Interviewer: An arginine projects from a helix of our target, a kinesin light chain from leotiomyceta, with greasy side chains and glutamates nearby. The binder is a nanobody, numbered sequentially along its chain.

The target sequence is: METRKKKLGVDHPDTLLSMNNLACTWEEQGKVAEALCLQTECVRRCQHVFKPDHPHFRTILATLEKWEAEHPDVNIALRLENVSLKPGGV

The starting nanobody is: QVQLQESGGGLVQAGGSLRLSCAVSGISFSRGKMYWYRQAPGKQRELVAIILSSGTTDYADSAKGRFTISRDNTKNTVYLQMDNLKPEDTAVYYCNAEIYGEDYWGQGTQVTVSS

A model of the two together, with the target as the first chain:
């Protein structure tokens, strides 16, 4: 009997909810760049844990989109950091 | 499979205009952020323009007043209108999509501005 079909690795739902809570705390403290970075990573991982229409995923994504719309200058500043160019596609 | 395909590059005289297109396939980008970067020979890649899913735009100082980014979500396509081109705009231009926190890159399109 296999009982290890439960989630393995770092993409556990509780971990993702904790990341969202921390990002919200940072945003409330005015640490907008840090909050955006953490919430972006949270969204990236959520794709592998939740179905696209899951209420938690939708809420986490909407929060990120709200912050991005409120802080467009922070978005451009974050993208001005050097990003390694990788070939398109796989 | 997500793919980005740039087009519209080429050779143009200084003072001229080009319109670059980036078609996104394999995913809807309506909730995504789109970027144009460029890289001149021997230089670091630099951000040129941003368009958020909301439609909000921003530009690097080098592009302000001359370049316009826009998007057509029904065609899953982003555009870069480049006016009053200068030889210093010569570069490979790359489209970049950030969708659900993942970055996708095109192969680039060459823009060459002759004096």
């Amino acid at each position: 009997m296999e009982t290890r079909k439960k989630k393995l690795g770092v993409d556990h739902p509780d971990t993702l909810l904790s990341m969202n809570n921390l990002a919200c705390t940072w945003e409330e403290q005015g640490k907008v760049a840090e909050a955006l970075c953490l919430q972006t990573e949270c969204v990236r991982r959520c794709q592998h844990v939740f179905k696209p229409d899951h209420p938690h995923f939708r809420t986490i994504l909407a929060t990120l989109e709200k912050w991005e719309a409120e802080h467009p200058d922070v978005n451009i500043a974050l993208r001005l950091e050097n990003v390694s160019l990788k070939p398109g596609g796989v | 499979q997500v793919q980005l395909q740039e087009s519209g590059g080429g050779l143009v005289q200084a003072g001229g205009s080009l319109r670059l297109s980036c078609a996104v396939s394999g995913i809807s980008f309506s909730r995504g952020k789109m970027y144009w970067y460029r890289q001149a020979p021997g230089k670091q890649r630099e951000l040129v323009a941003i368009i958020l899913s909301s439609g909000t735009t921003d530009y690097a100082d080098s592009a302000k007043g001359r370049f316009t980014i826009s998007r057509d979500n029904t065609k899953n396509t982003v555009y870069l209108q480049m006016d009053n081109l200068k030889p210093e705009d010569t570069a490979v231009y790359y489209c970049n999509a950030e969708i659900y926190g993942e970055d996708y890159w095109g192969q680039g399109t060459q823009v060459t501005v002759s004096s």

Designer: That arginine is the target's Arg79. All structures and binding effects here are computed, not measured.

Interviewer: Is binding preserved in the nanobody's Asp58Val/Asp103His variant?

Designer: No, it's predicted to fall. Asp58 in CDR2 rests against target Ile76, and Asp103 in CDR3 forms a salt bridge with target Arg79. Losing that charge pair may hurt, but the variant has no reliable pose to check. The starting sequence remains our working design.

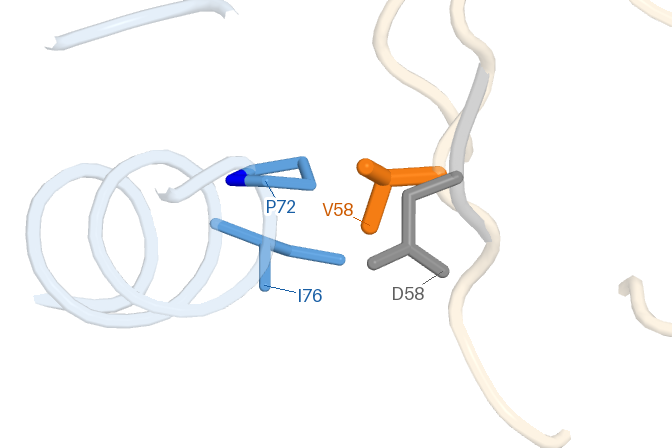
Asp58Val overlaid on the earlier pose near target Pro72 and Ile76, with the old side chain gray, the new orange and target residues blue. Here and below, any dashes link polar atoms that lie close in one sampled model; the description keeps to bonds found in a majority of the models.

Interviewer: How does Lys33Tyr stack up against the working design?

Designer: Ahead in predicted binding, so it's carried forward. Lys33 in CDR1 pairs with target Glu68. Tyrosine instead hydrogen-bonds to Glu68 and Asn75 and packs against Glu68 and Arg79, a broader fit that probably outweighs the lost salt bridge. The pose shifts, and binder Tyr35 and Tyr37 trade target Arg79 for Lys86.

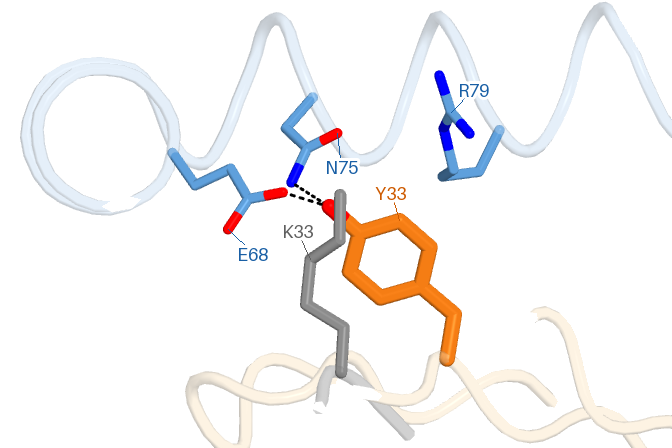
Lys33Tyr with target Glu68, Asn75 and Arg79.

Interviewer: I only have budget for variants that improve binding. Does Arg31His/Asp103Tyr qualify?

Designer: It doesn't; predicted binding is flat, so we leave it. His31 in CDR1 gives up arginine's salt bridge to target Glu65 but lies against Glu65 and Leu61. Tyr103 still touches target Lys86, aspartate's partner in this pose, without the charge pairing. New contacts with target Val83 and Val90 may compensate.

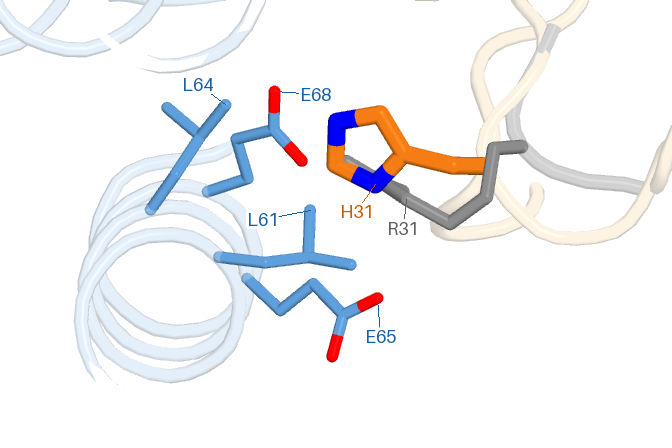
Arg31His with target Leu61, Glu65 and Glu68.

Interviewer: Does binding survive Arg31His/Gly101Glu?

Designer: It's reduced in the prediction, with no dependable pose. Gly101 in CDR3 only grazes target Thr40 and Arg44. Since His31 also appears in a neutral variant, I suspect glutamate fits poorly here, despite the nearby positive charge.

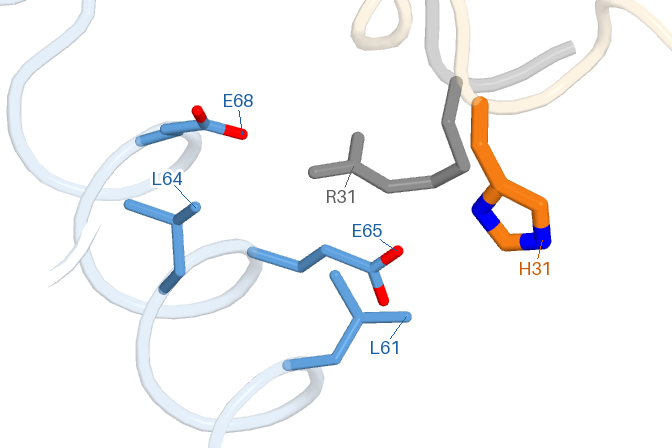
Arg31His beside target Leu61, Leu64 and Glu65.

Interviewer: Where does Tyr33Arg stand against the working design?

Designer: Far behind in predicted binding, and without a trustworthy pose. Arginine could pair with target Glu68, but it removes the ring lying against target Arg79 and might repel that residue.

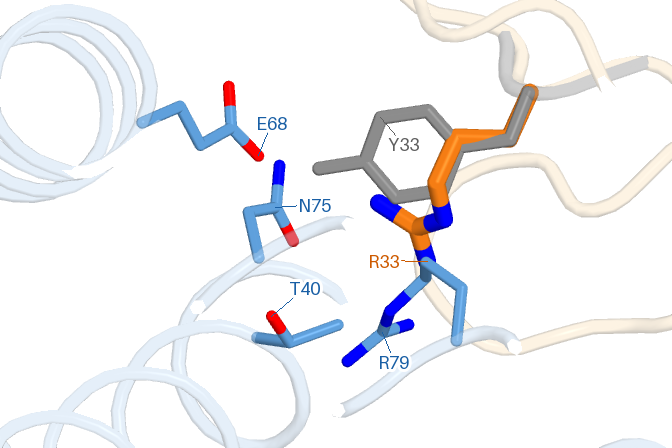
Tyr33Arg overlaid on the earlier pose, with target Glu68, Asn75 and Arg79.

Interviewer: Does Leu52Ala/Asn96Ser earn a place in my budget?

Designer: No, predicted binding goes down. Leu52 in CDR2 covers target Asn75 and Ile76, whereas alanine just brushes Ile76. Ser96 in CDR3 loses asparagine's hydrogen bond to target Lys86. Both look too short for their partners.

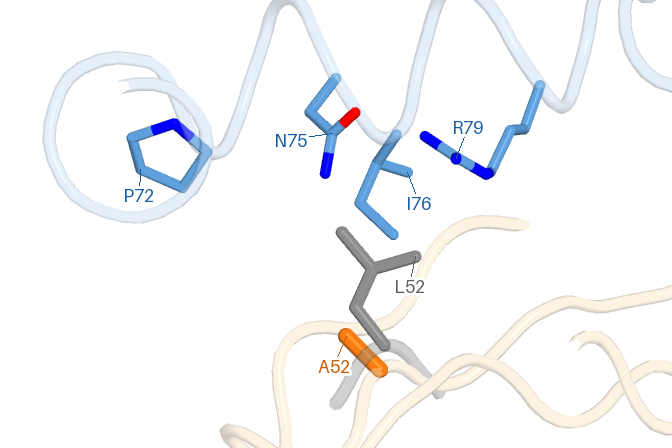
Leu52Ala with target Asn75 and Ile76.

Interviewer: Is binding preserved with Tyr33Lys/Gly101Tyr?

Designer: No, the predicted drop is large, and no convincing pose emerges. It removes the ring beside target Glu68 and Arg79 and adds bulk where glycine skims target Arg44. Either could contribute.

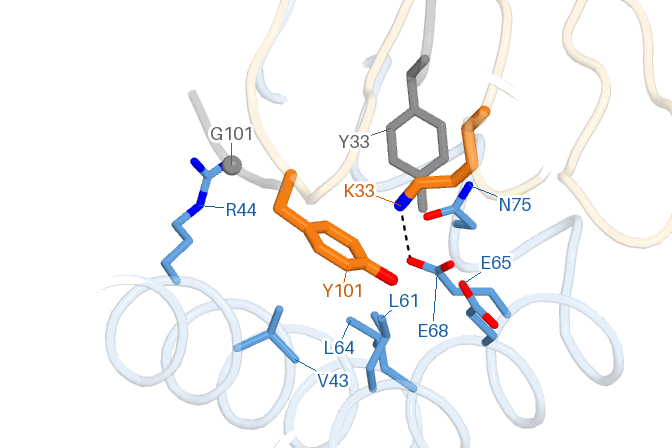
Gly101Tyr and Tyr33Lys with target Val43, Arg44, Glu68 and Asn75.

Interviewer: How does Tyr33Trp/Tyr100Leu compare?

Designer: It's predicted to trail far behind, again with an uncertain pose. Tyr100 in CDR3 spans target Val43, Gln47 and Leu61, which leucine may cover poorly. Tryptophan might also be too large at 33; this pair can't separate the two.

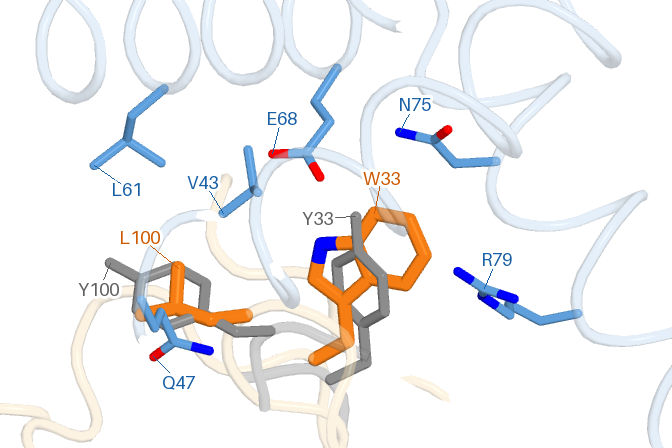
Tyr100Leu and Tyr33Trp with target Val43, Gln47, Leu61, Glu68 and Arg79.

Interviewer: Would Tyr100Ala/Asp103Gly qualify as an improvement?

Designer: It wouldn't; computed binding falls sharply. There's no credible pose, but stripping both side chains presumably sacrifices the packing on target Val43 and Leu61 and the salt bridge to target Lys86.

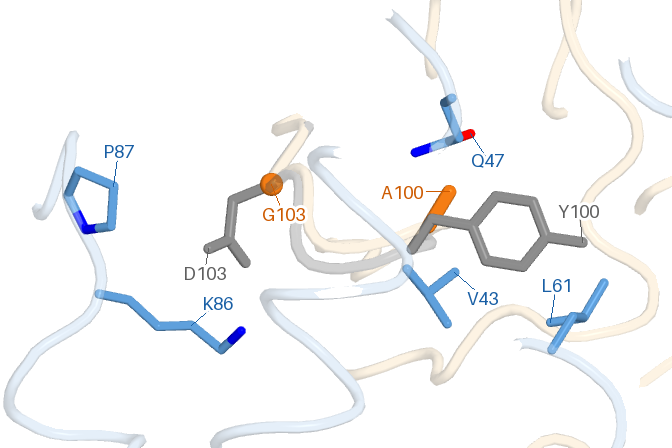
Tyr100Ala and Asp103Gly overlaid on the earlier pose, with target Val43, Leu61 and Lys86.

Interviewer: Does binding hold up in Arg31His/Asp58Asn?

Designer: It's preserved and improved in the prediction, making this the working design. His31 hydrogen-bonds to target Glu65 in place of the salt bridge. Asn58 keeps target Ile76 and adds Leu80, which binder Ile50 now reaches too. A neutral amide plausibly suits that greasy patch better than a charge, though neither replacement appears alone.

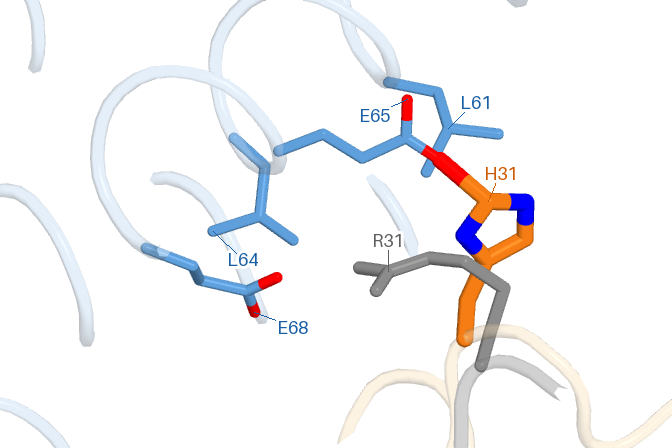
Arg31His near target Leu61 and Glu65.

Interviewer: How does Ser30Ile/Tyr33Lys measure up?

Designer: It's behind in predicted binding. Position 30 in CDR1 makes no lasting contact either way. Lys33 regains the salt bridge to target Glu68 and hydrogen-bonds to Asn75, but no longer lies against Arg79, and the pose shifts. That again suggests a ring matters more here than a charge.

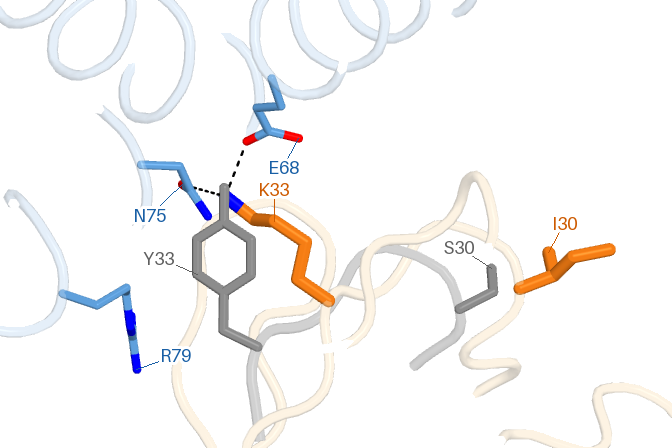
Tyr33Lys and Ser30Ile with target Glu68, Asn75 and Arg79.

Interviewer: Is Gly32Ala/Tyr33Phe worth my budget?

Designer: Yes, predicted binding goes up, and we keep both replacements. Phe33 packs against target Glu68, Asn75 and Arg79 without tyrosine's hydrogen bonds, so the hydroxyl seems dispensable. Binder Tyr35 and Glu98 gain packing on Arg79, and binder Tyr100 hydrogen-bonds to target Glu65. Ala32 makes no steady contact but might stiffen CDR1, so the credit stays unassigned.

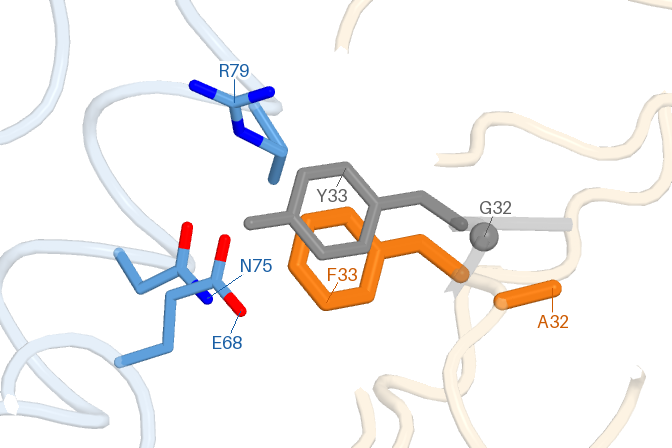
Tyr33Phe and Gly32Ala with target Glu68, Asn75 and Arg79.

Interviewer: Is binding preserved in Tyr35Asp/Asn58Gly?

Designer: No, it's predicted to be much weaker. Asp35 in CDR1 forms salt bridges with target Arg79 and Lys86, where tyrosine packs against both. Gly58 loses target Leu80 and hardly reaches Ile76. The new charge pairs apparently can't repay the lost packing.

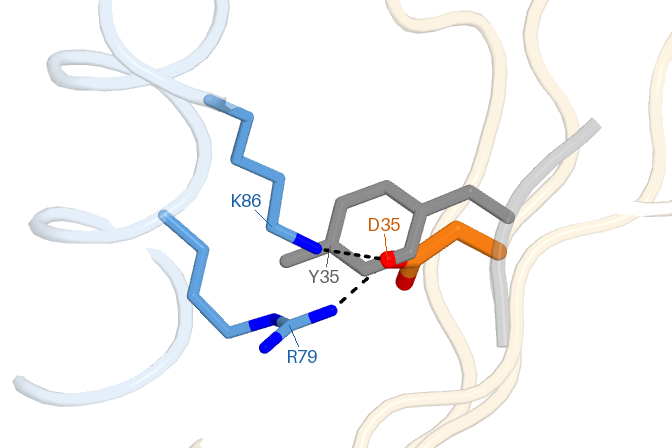
Tyr35Asp with target Arg79 and Lys86.

Interviewer: How does His31Lys/Leu52Gln stack up?

Designer: Far behind, by prediction. Lys31 forms a salt bridge with target Glu65, but polar Gln52 only skims target Ile76 and Leu80, losing leucine's snug contact. Binder Phe33 also comes away from target Glu68 and Asn75, so the damage seems to spread.

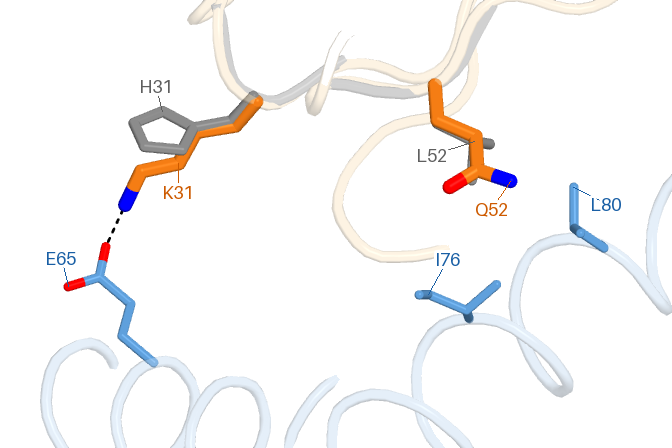
Leu52Gln and His31Lys with target Glu65, Ile76 and Leu80, the old binder overlaid on the new pose.

Interviewer: Does Ile50Met/Asn96Tyr make the cut?

Designer: It doesn't; predicted binding drops steeply. Met50 in CDR2 keeps target Ile76 and Leu80 and adds Arg79, while Tyr96 retains the hydrogen bond to target Lys86. Those contacts don't explain the fall. Binder Tyr35 loses both Arg79 and Lys86, perhaps crowded by its larger neighbors.

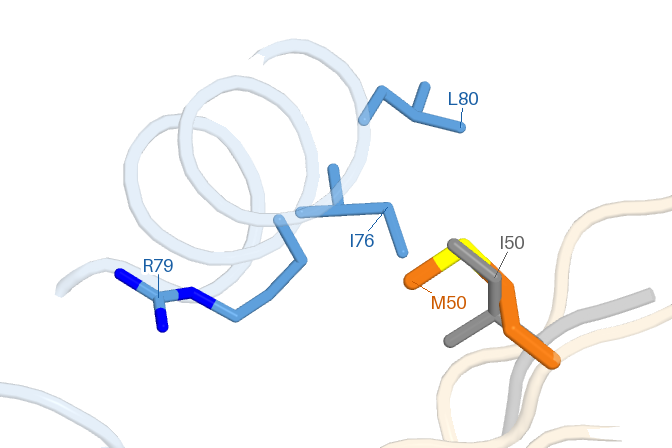
Ile50Met with target Ile76, Arg79 and Leu80.

Interviewer: Does binding survive Phe33Arg/Glu98Asp?

Designer: It's greatly reduced in the prediction. The pose shifts as Arg33 leaves target Asn75 and Arg79 for Leu61 and Leu64, pairing with Glu65 and Glu68. In CDR3, Glu98 bridges target Arg79 and Lys86, while the shorter aspartate holds only Arg79. Both changes plausibly loosen the grip around that arginine.

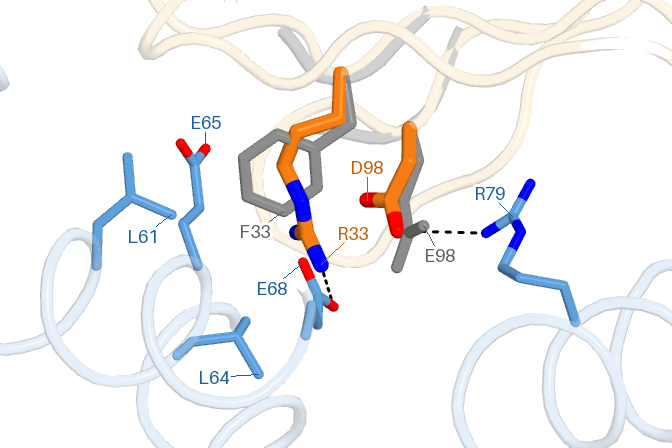
Phe33Arg and Glu98Asp with target Leu61, Glu65, Glu68 and Arg79, the old binder overlaid on the new pose.

Interviewer: Which design comes out best overall?

Designer: The one carrying Arg31His/Gly32Ala/Lys33Phe/Asp58Asn. Its predicted binding is far better than the start's, though the modelled interface is only moderately confident.

Its sequence is: QVQLQESGGGLVQAGGSLRLSCAVSGISFSHAFMYWYRQAPGKQRELVAIILSSGTTNYADSAKGRFTISRDNTKNTVYLQMDNLKPEDTAVYYCNAEIYGEDYWGQGTQVTVSS

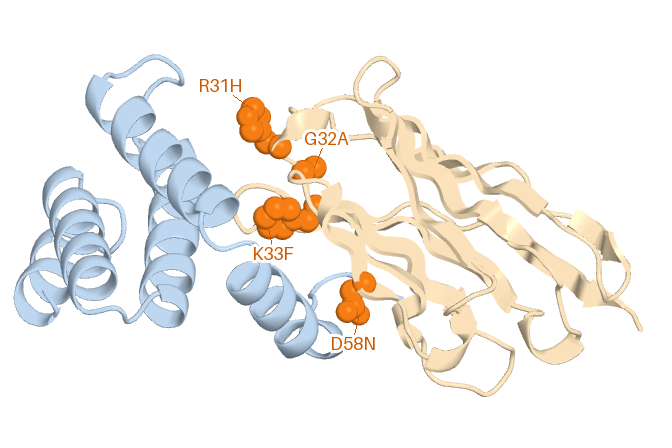
The final complex, with the target pale blue, the binder pale orange and side chains that differ from the start as orange spheres.

Interviewer: So what does this target want from a binder?

Designer: The predictions favor phenylalanine or tyrosine at binder position 33, against target Glu68, Asn75 and Arg79. That is the clearest lesson, since single replacements support the ring. The rest comes from paired changes and is less certain.

Target Arg79 and Lys86 appear to want both packing and charge: binder Tyr35 lies against them, Glu98 pairs with both, and Asp103 and Asn96 hold Lys86. Target Ile76 and Leu80 suit the binder's hydrophobic Ile50 and Leu52 and neutral Asn58. Binder Tyr100 covers target Val43 and Leu61, His31 meets target Glu65, and Glu102 pairs with target Arg44.

The predictions disfavor positive charge at binder position 33, side chains larger than glycine at 101, small or polar residues at 52, and trading aromatic packing for extra salt bridges.